Client: The target is the DUF2057 domain-containing protein from Shewanella: MKTRHFVSSLFASALTLFVANVASAATLTLPSELEVQGSEVKLVQQQKVLSLGSGKQLVEVVYRDLFADNADDSGAWITSAPLYLTLDVRSDDAYRLVLPEIVTQQDAETFIRMPKALLMSEGGQQQQLTLMNHQQLMEKIWLEK

The starting minibinder is: GMMEKFFQEFQQEMERFLRRMRRMKKDSSREERLRDLKRFEKLMDDFKSQFKEFSRELDDKRFRRFEDAFRRMMRSFIEELMEIRQR

The predicted pose of the binder on its target:
């Protein structure tokens, strides 16, 4: 919107501000080992950032990392089945998902069996969560409130 | 091909299941919802068994196409289910 037509912008901006403040404020920053599925992720200062809407949001990721023991080893990719989390997003929150330290292939396989993570919100609040597989997600959605 | 037809039939089963879930009342008991979930789990188990059998004959490219189609179908199903629960 051009600033030279400020009056026209103000009328549209007032309506847009209400929608924009609700719809576009929240983000989720993801670690490099998680690939978001079905949504576009932006690189902001070399960090993966997913835009979230408001309310209950579903995030689908896959754990994927390469492990090699030495320079002659082409390595092995360790990839999980799809993993899920749900977020109840209030307006302009900035979230960050943090994984435990995963150094070896065994660490990755341990993580995949029980994928615990920290969800950090703006202001430094932390919540430990376990990413869900399909069945666990279905149970959460259909059996719980 | 056969795999495409298999996926189409599975998609139809998923849609029938969603229609049944939409007809459930908001105040359905946990027991009723658990029965639906068990029926869904059986549908998924049957699909996985048949997919495993059919997928042995696929090259890598076709396998990835169907795997991606399955993932999208499951994502869409989950999103519809979340919508049903929020009404």

Consultant: Every structure and binding outcome discussed here is a computational prediction, not a measurement.

Client: The first trial combines R75K, L81Y and R85P in the binder's third helix. What happens?

Consultant: The result is a large predicted loss. K75 gives up arginine's salt bridge to target E60 and hydrogen bond to the L58 backbone, bonding to the Q37 backbone instead. Y81 keeps target I141 but leaves M138 and W142, while P85, a poor helix former, abandons the backbone bonds to I141 and E144. The pose also shifts, and the blame cannot be divided.

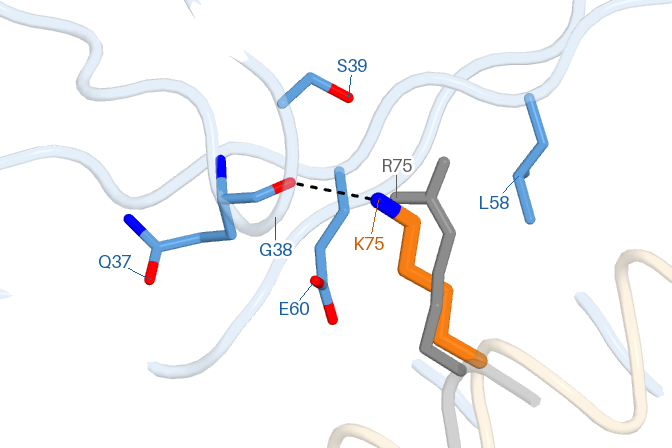
R75K near target Q37, L58 and E60, with the old side chain gray, the new one orange and target residues blue. Throughout, dashed lines are the polar contacts of just the one model drawn; only those that persist from model to model count as bonds in the text.

Client: What about D36W, R71E and L81I?

Consultant: Predicted affinity is far lower than for the template, still the starting design. W36 gains contact with target W142, but I81 loses it. E71 moves from target E60 to P82, perhaps through charge repulsion, and binder R75 lets go of target L58.

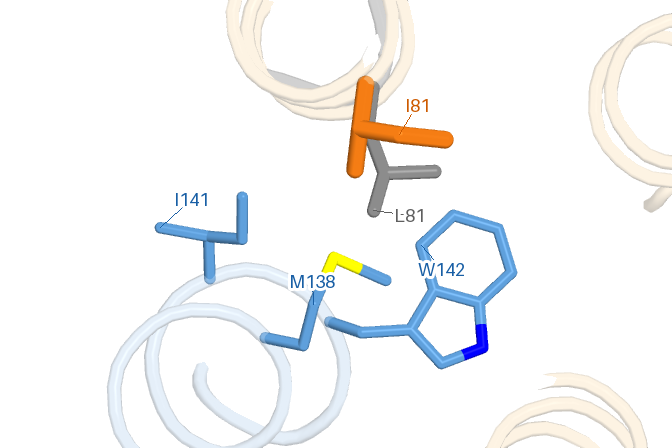
L81I with target M138, I141 and W142.

Client: And R85F alone?

Consultant: It is predicted to weaken binding greatly. Phenylalanine still rests against target I141 and W142, but its ring cannot donate arginine's hydrogen bonds to the I141 and E144 backbone. Other binder contacts loosen too. This position probably needs a donor where the target's helix ends.

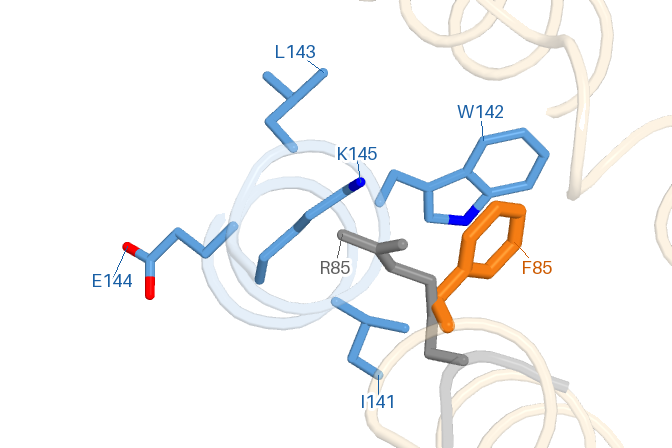
R85F beside target I141, W142 and E144.

Client: How does R75Y fare?

Consultant: Predicted affinity is about the same, so the template stays. Tyrosine keeps the hydrogen bond to the target's L58 backbone and lies against L58 and E60. The salt bridge disappears, suggesting that a long donor can serve without a charge.

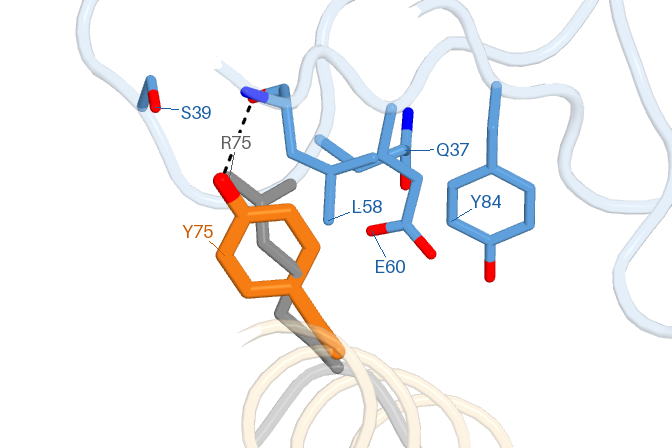
R75Y with target L58, E60 and Y84.

Client: Next come R33M, F40L and M74Q.

Consultant: Together they are computed to be strongly unfavorable. M33 stays on target W142, adding a backbone hydrogen bond, and L40 stays on M138, but the polar Q74 only grazes H134. Binder E41 and R85 lose their bonds to target Q135 and E144, respectively. No single cause stands out.

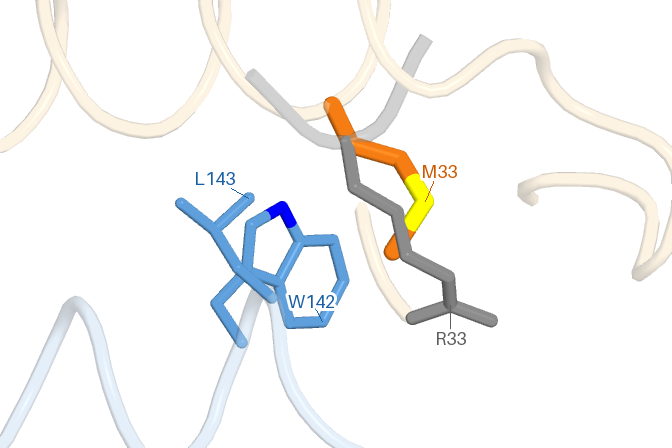
R33M beside target W142 and L143.

Client: What does F40Y do in the second helix?

Consultant: It gives a predicted gain and becomes the template. The ring keeps its contact with target M138 and now also meets and hydrogen-bonds to H134. Binder I78 reaches that histidine too, as M74 leaves it. The added hydroxyl plausibly supplies a polar partner while preserving the hydrophobic fit.

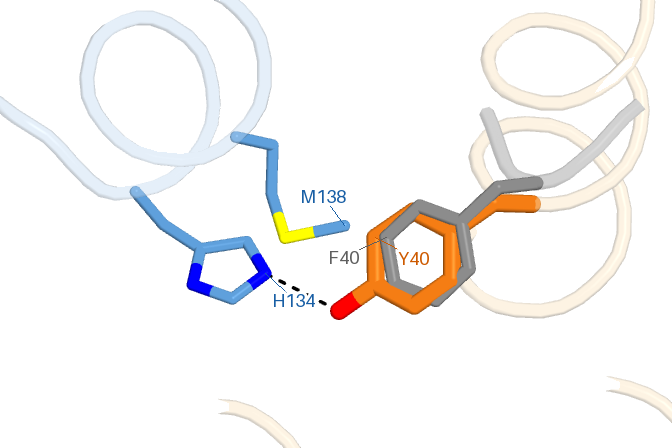
F40Y with target H134 and M138.

Client: On that template, what about R30E, L37M and R71A?

Consultant: They bring a large predicted loss. E30 drops arginine's contact with target L143, and M37 trades E139 for W142 while keeping M138 and L143. A71 loses a faint touch on target Q37, G38 and E60. These modest changes do not clearly explain so large an effect.

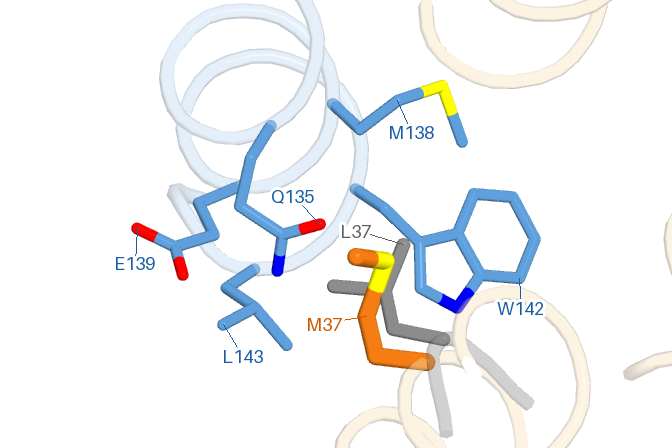
L37M among target M138, E139, W142 and L143.

Client: And E41N, E67K and F77A?

Consultant: This set is predicted to strengthen binding greatly, and all of it enters the template. Binder E41 sits near the like charge of target E139, whereas neutral N41 hydrogen-bonds to E139 and rests against Q135. K67 makes no lasting contact, and A77 only brushes H134 and M138. Binder R71 gains a salt bridge to target E60, and M74 returns to H134. Relief of repulsion is an attractive explanation, but no substitution is isolated.

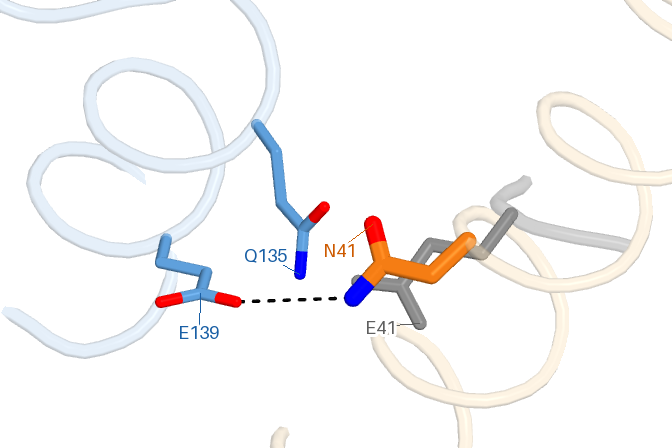
E41N with target Q135 and E139.

Client: What comes of M21F in the first helix?

Consultant: Predicted affinity is lower. Both side chains lie against target W142, and binder D45 even gains a hydrogen bond to Q135, so the contacts do not explain it. Flexible methionine may fit better than a rigid ring.

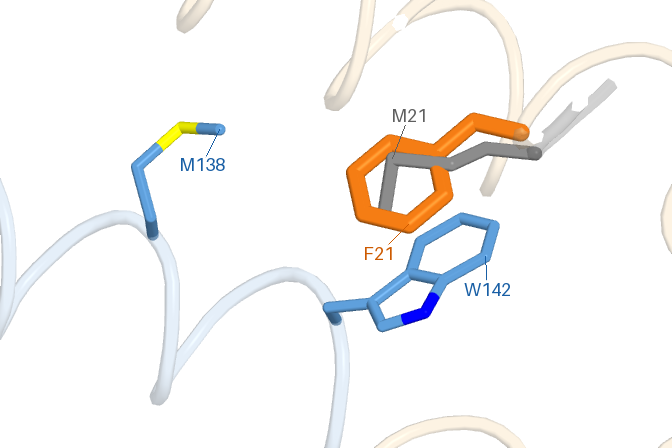
M21F beside target M138 and W142.

Client: How does R75Y behave on the current template?

Consultant: It is computed to be neutral again and is not adopted. Tyrosine preserves the target L58 backbone bond and the contacts with L58 and E60, apparently enough without the salt bridge.

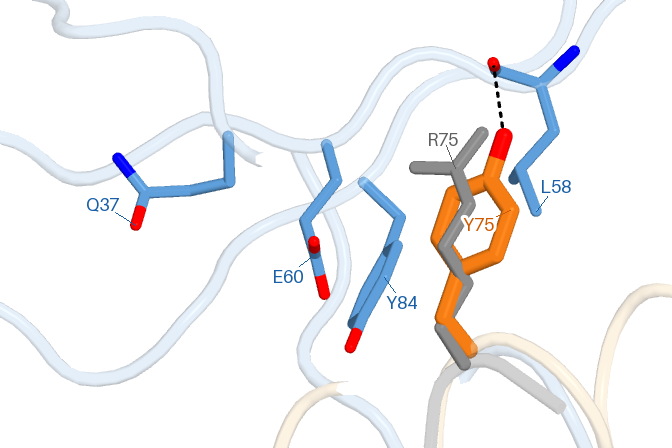
R75Y near target Q37, L58 and E60.

Client: What about R33K?

Consultant: Predicted binding is essentially unchanged, and R33 stays. Lysine, also long and positive, remains against target W142 with a backbone-mediated hydrogen bond and reaches L143. Extra contacts with target H134 and Q135 bring no evident benefit.

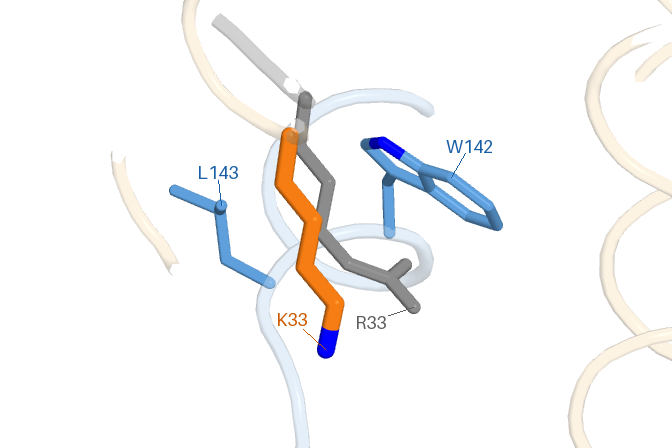
R33K with target W142 and L143.

Client: Suppose G1S, M21F and R75Y come together.

Consultant: The combination is computed to be unfavorable. Position 1 stays off the interface, Y75 keeps its bond to target L58, and F21 touches I141 as well as W142. Binder Y40 gains W142 but stops resting against H134, and L37 leaves L143. Given the single substitutions, M21F is the likeliest cause.

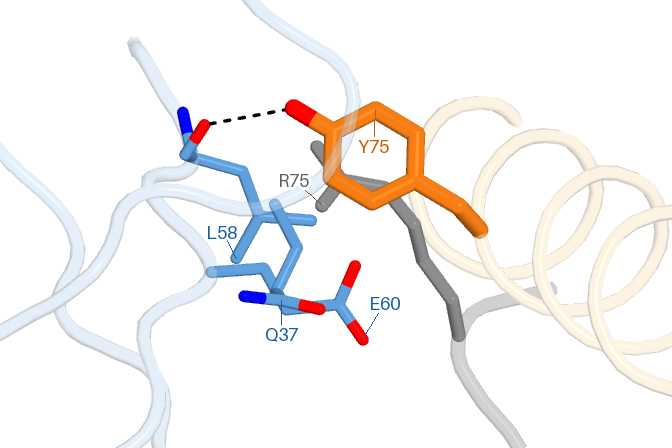
R75Y beside target Q37, L58 and E60.

Client: And D36Q, R75D and I84M?

Consultant: They are predicted to weaken binding. Short, acidic D75 loses the hold on target L58 and puts a like charge beside E60, whose salt bridge with binder R71 also breaks. Q36 only skims target W142, as aspartate does, and M84 loosens contact there. Repulsion probably contributes, though the substitutions are not separated.

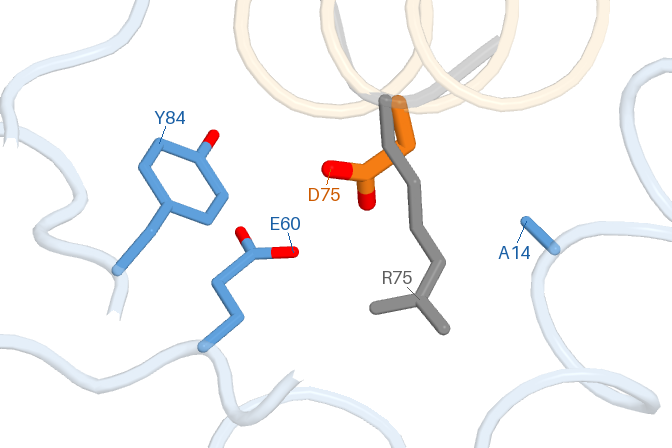
R75D with target A14, E60 and Y84, the old binder laid onto the new pose.

Client: What does E4D change?

Consultant: Predicted affinity holds level, and the template is kept. Neither acid engages the target from this spot in the first helix, so shortening it probably matters little.

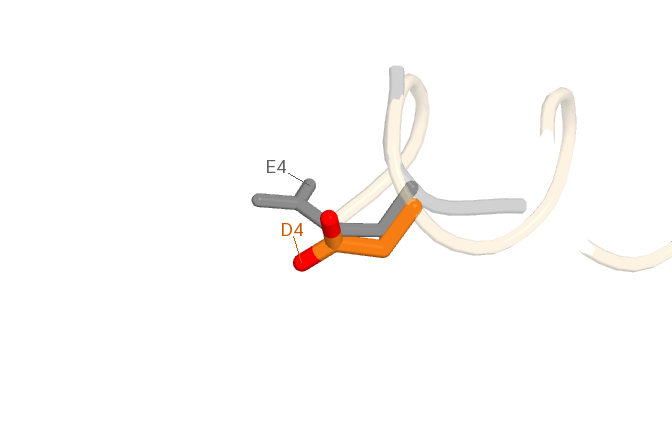
E4D, with no target residue close enough to draw.

Client: How about L34M, L37H and L81M?

Consultant: Predicted affinity falls sharply. M34 settles against target L143, but the more polar H37 loses M138 and L143, and M81 keeps M138 while losing I141 and W142. Hydrophobic coverage of the target helix thins, which likely outweighs the added contact.

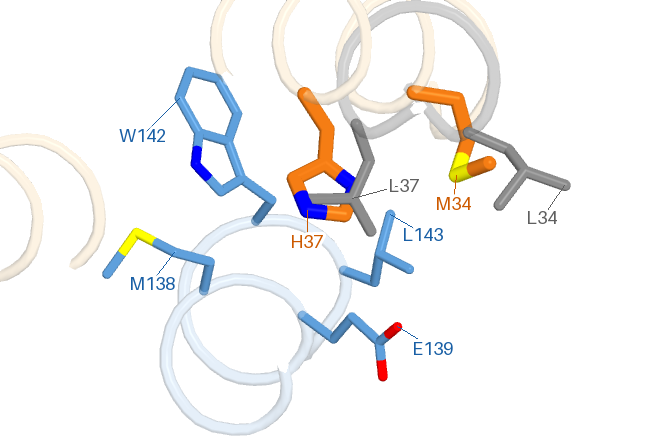
L37H and L34M with target M138, E139, W142 and L143.

Client: What happens with R71H?

Consultant: It is a predicted loss. Arginine spans target Q37, E60 and P82, with a salt bridge to E60, while the shorter, mostly neutral histidine keeps only P82. Binder I78 also slips off target L58. Reach and charge both seem useful here.

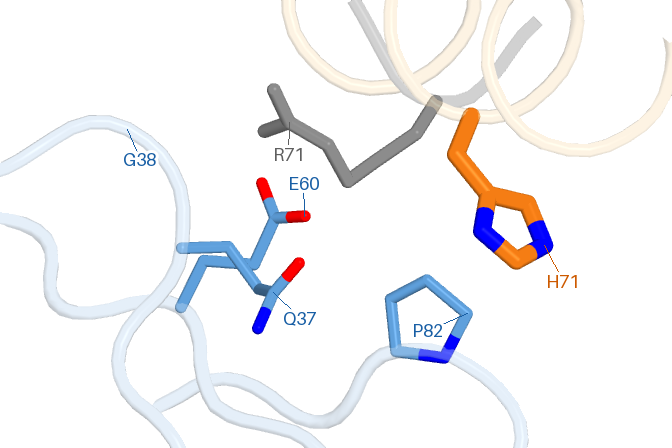
R71H near target Q37, E60 and P82.

Client: And R30F, R75H and A77L?

Consultant: The set is computed to be highly unfavorable. F30 gains contact with target L143. H75 touches L58 and hydrogen-bonds to E60, but lacks both the salt bridge and the L58 backbone bond. L77 hardly meets target M138, while binder I78 loses M138 and L81 loses I141. The larger residue at 77 may disturb its neighbors, though that is not isolated.

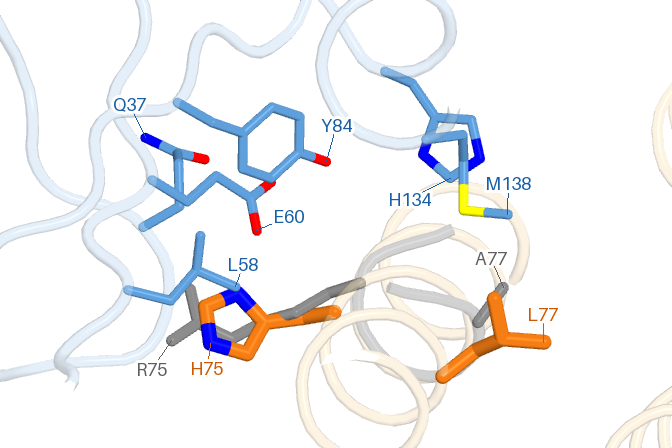
R75H and A77L with target L58, E60, H134 and M138.

Client: What about R85K?

Consultant: There is no appreciable predicted change, so R85 remains. Lysine loses the target I141 backbone bond and the W142 contact, yet still lies against I141 and bonds to the E144 backbone. Set beside R85F, this suggests that a positively charged donor is what counts.

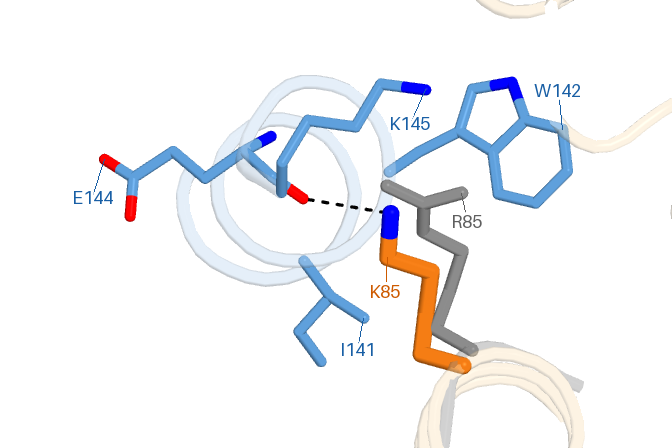
R85K with target I141, W142 and E144.

Client: Which design is best overall?

Consultant: The template carrying F40Y, E41N, E67K and F77A, with a confidently modelled interface and far higher predicted affinity than the start: GMMEKFFQEFQQEMERFLRRMRRMKKDSSREERLRDLKRYNKLMDDFKSQFKEFSRELDDKRFRRFKDAFRRMMRSAIEELMEIRQR

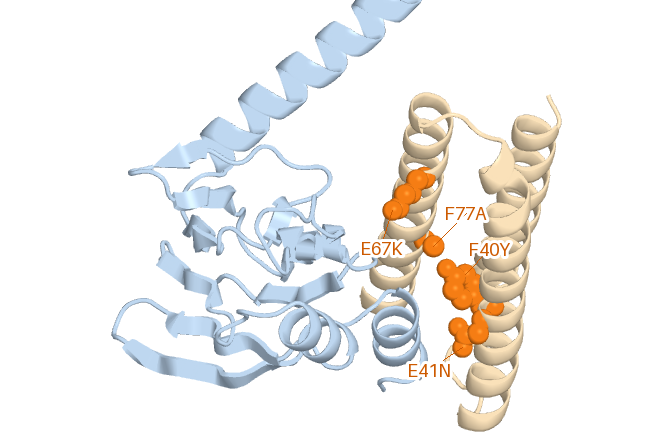
The final complex, with the target pale blue, the binder pale orange and side chains that differ from the start as orange spheres.

Client: So what does this target want from a binder?

Consultant: The predictions favor hydrophobic coverage of the target helix around M138, I141 and W142, supplied by binder L37, I78 and L81, with M21, M24, R33, M82 and I84 around them. They favor tyrosine at binder 40 to bond to target H134 and, as a group, neutral N41 beside target E139 with K67 and A77.

At the edges, they favor long hydrogen-bond donors on the binder: arginine at 71 for target E60, arginine or tyrosine at 75 for the L58 backbone, and arginine or lysine at 85 for the E144 backbone.

They disfavor phenylalanine at binder 21 or 85 and histidine at 71. Less certainly, since the evidence comes from combined substitutions, they argue against acids facing target E60 or E139 and against replacing the binder's leucines at 37 and 81.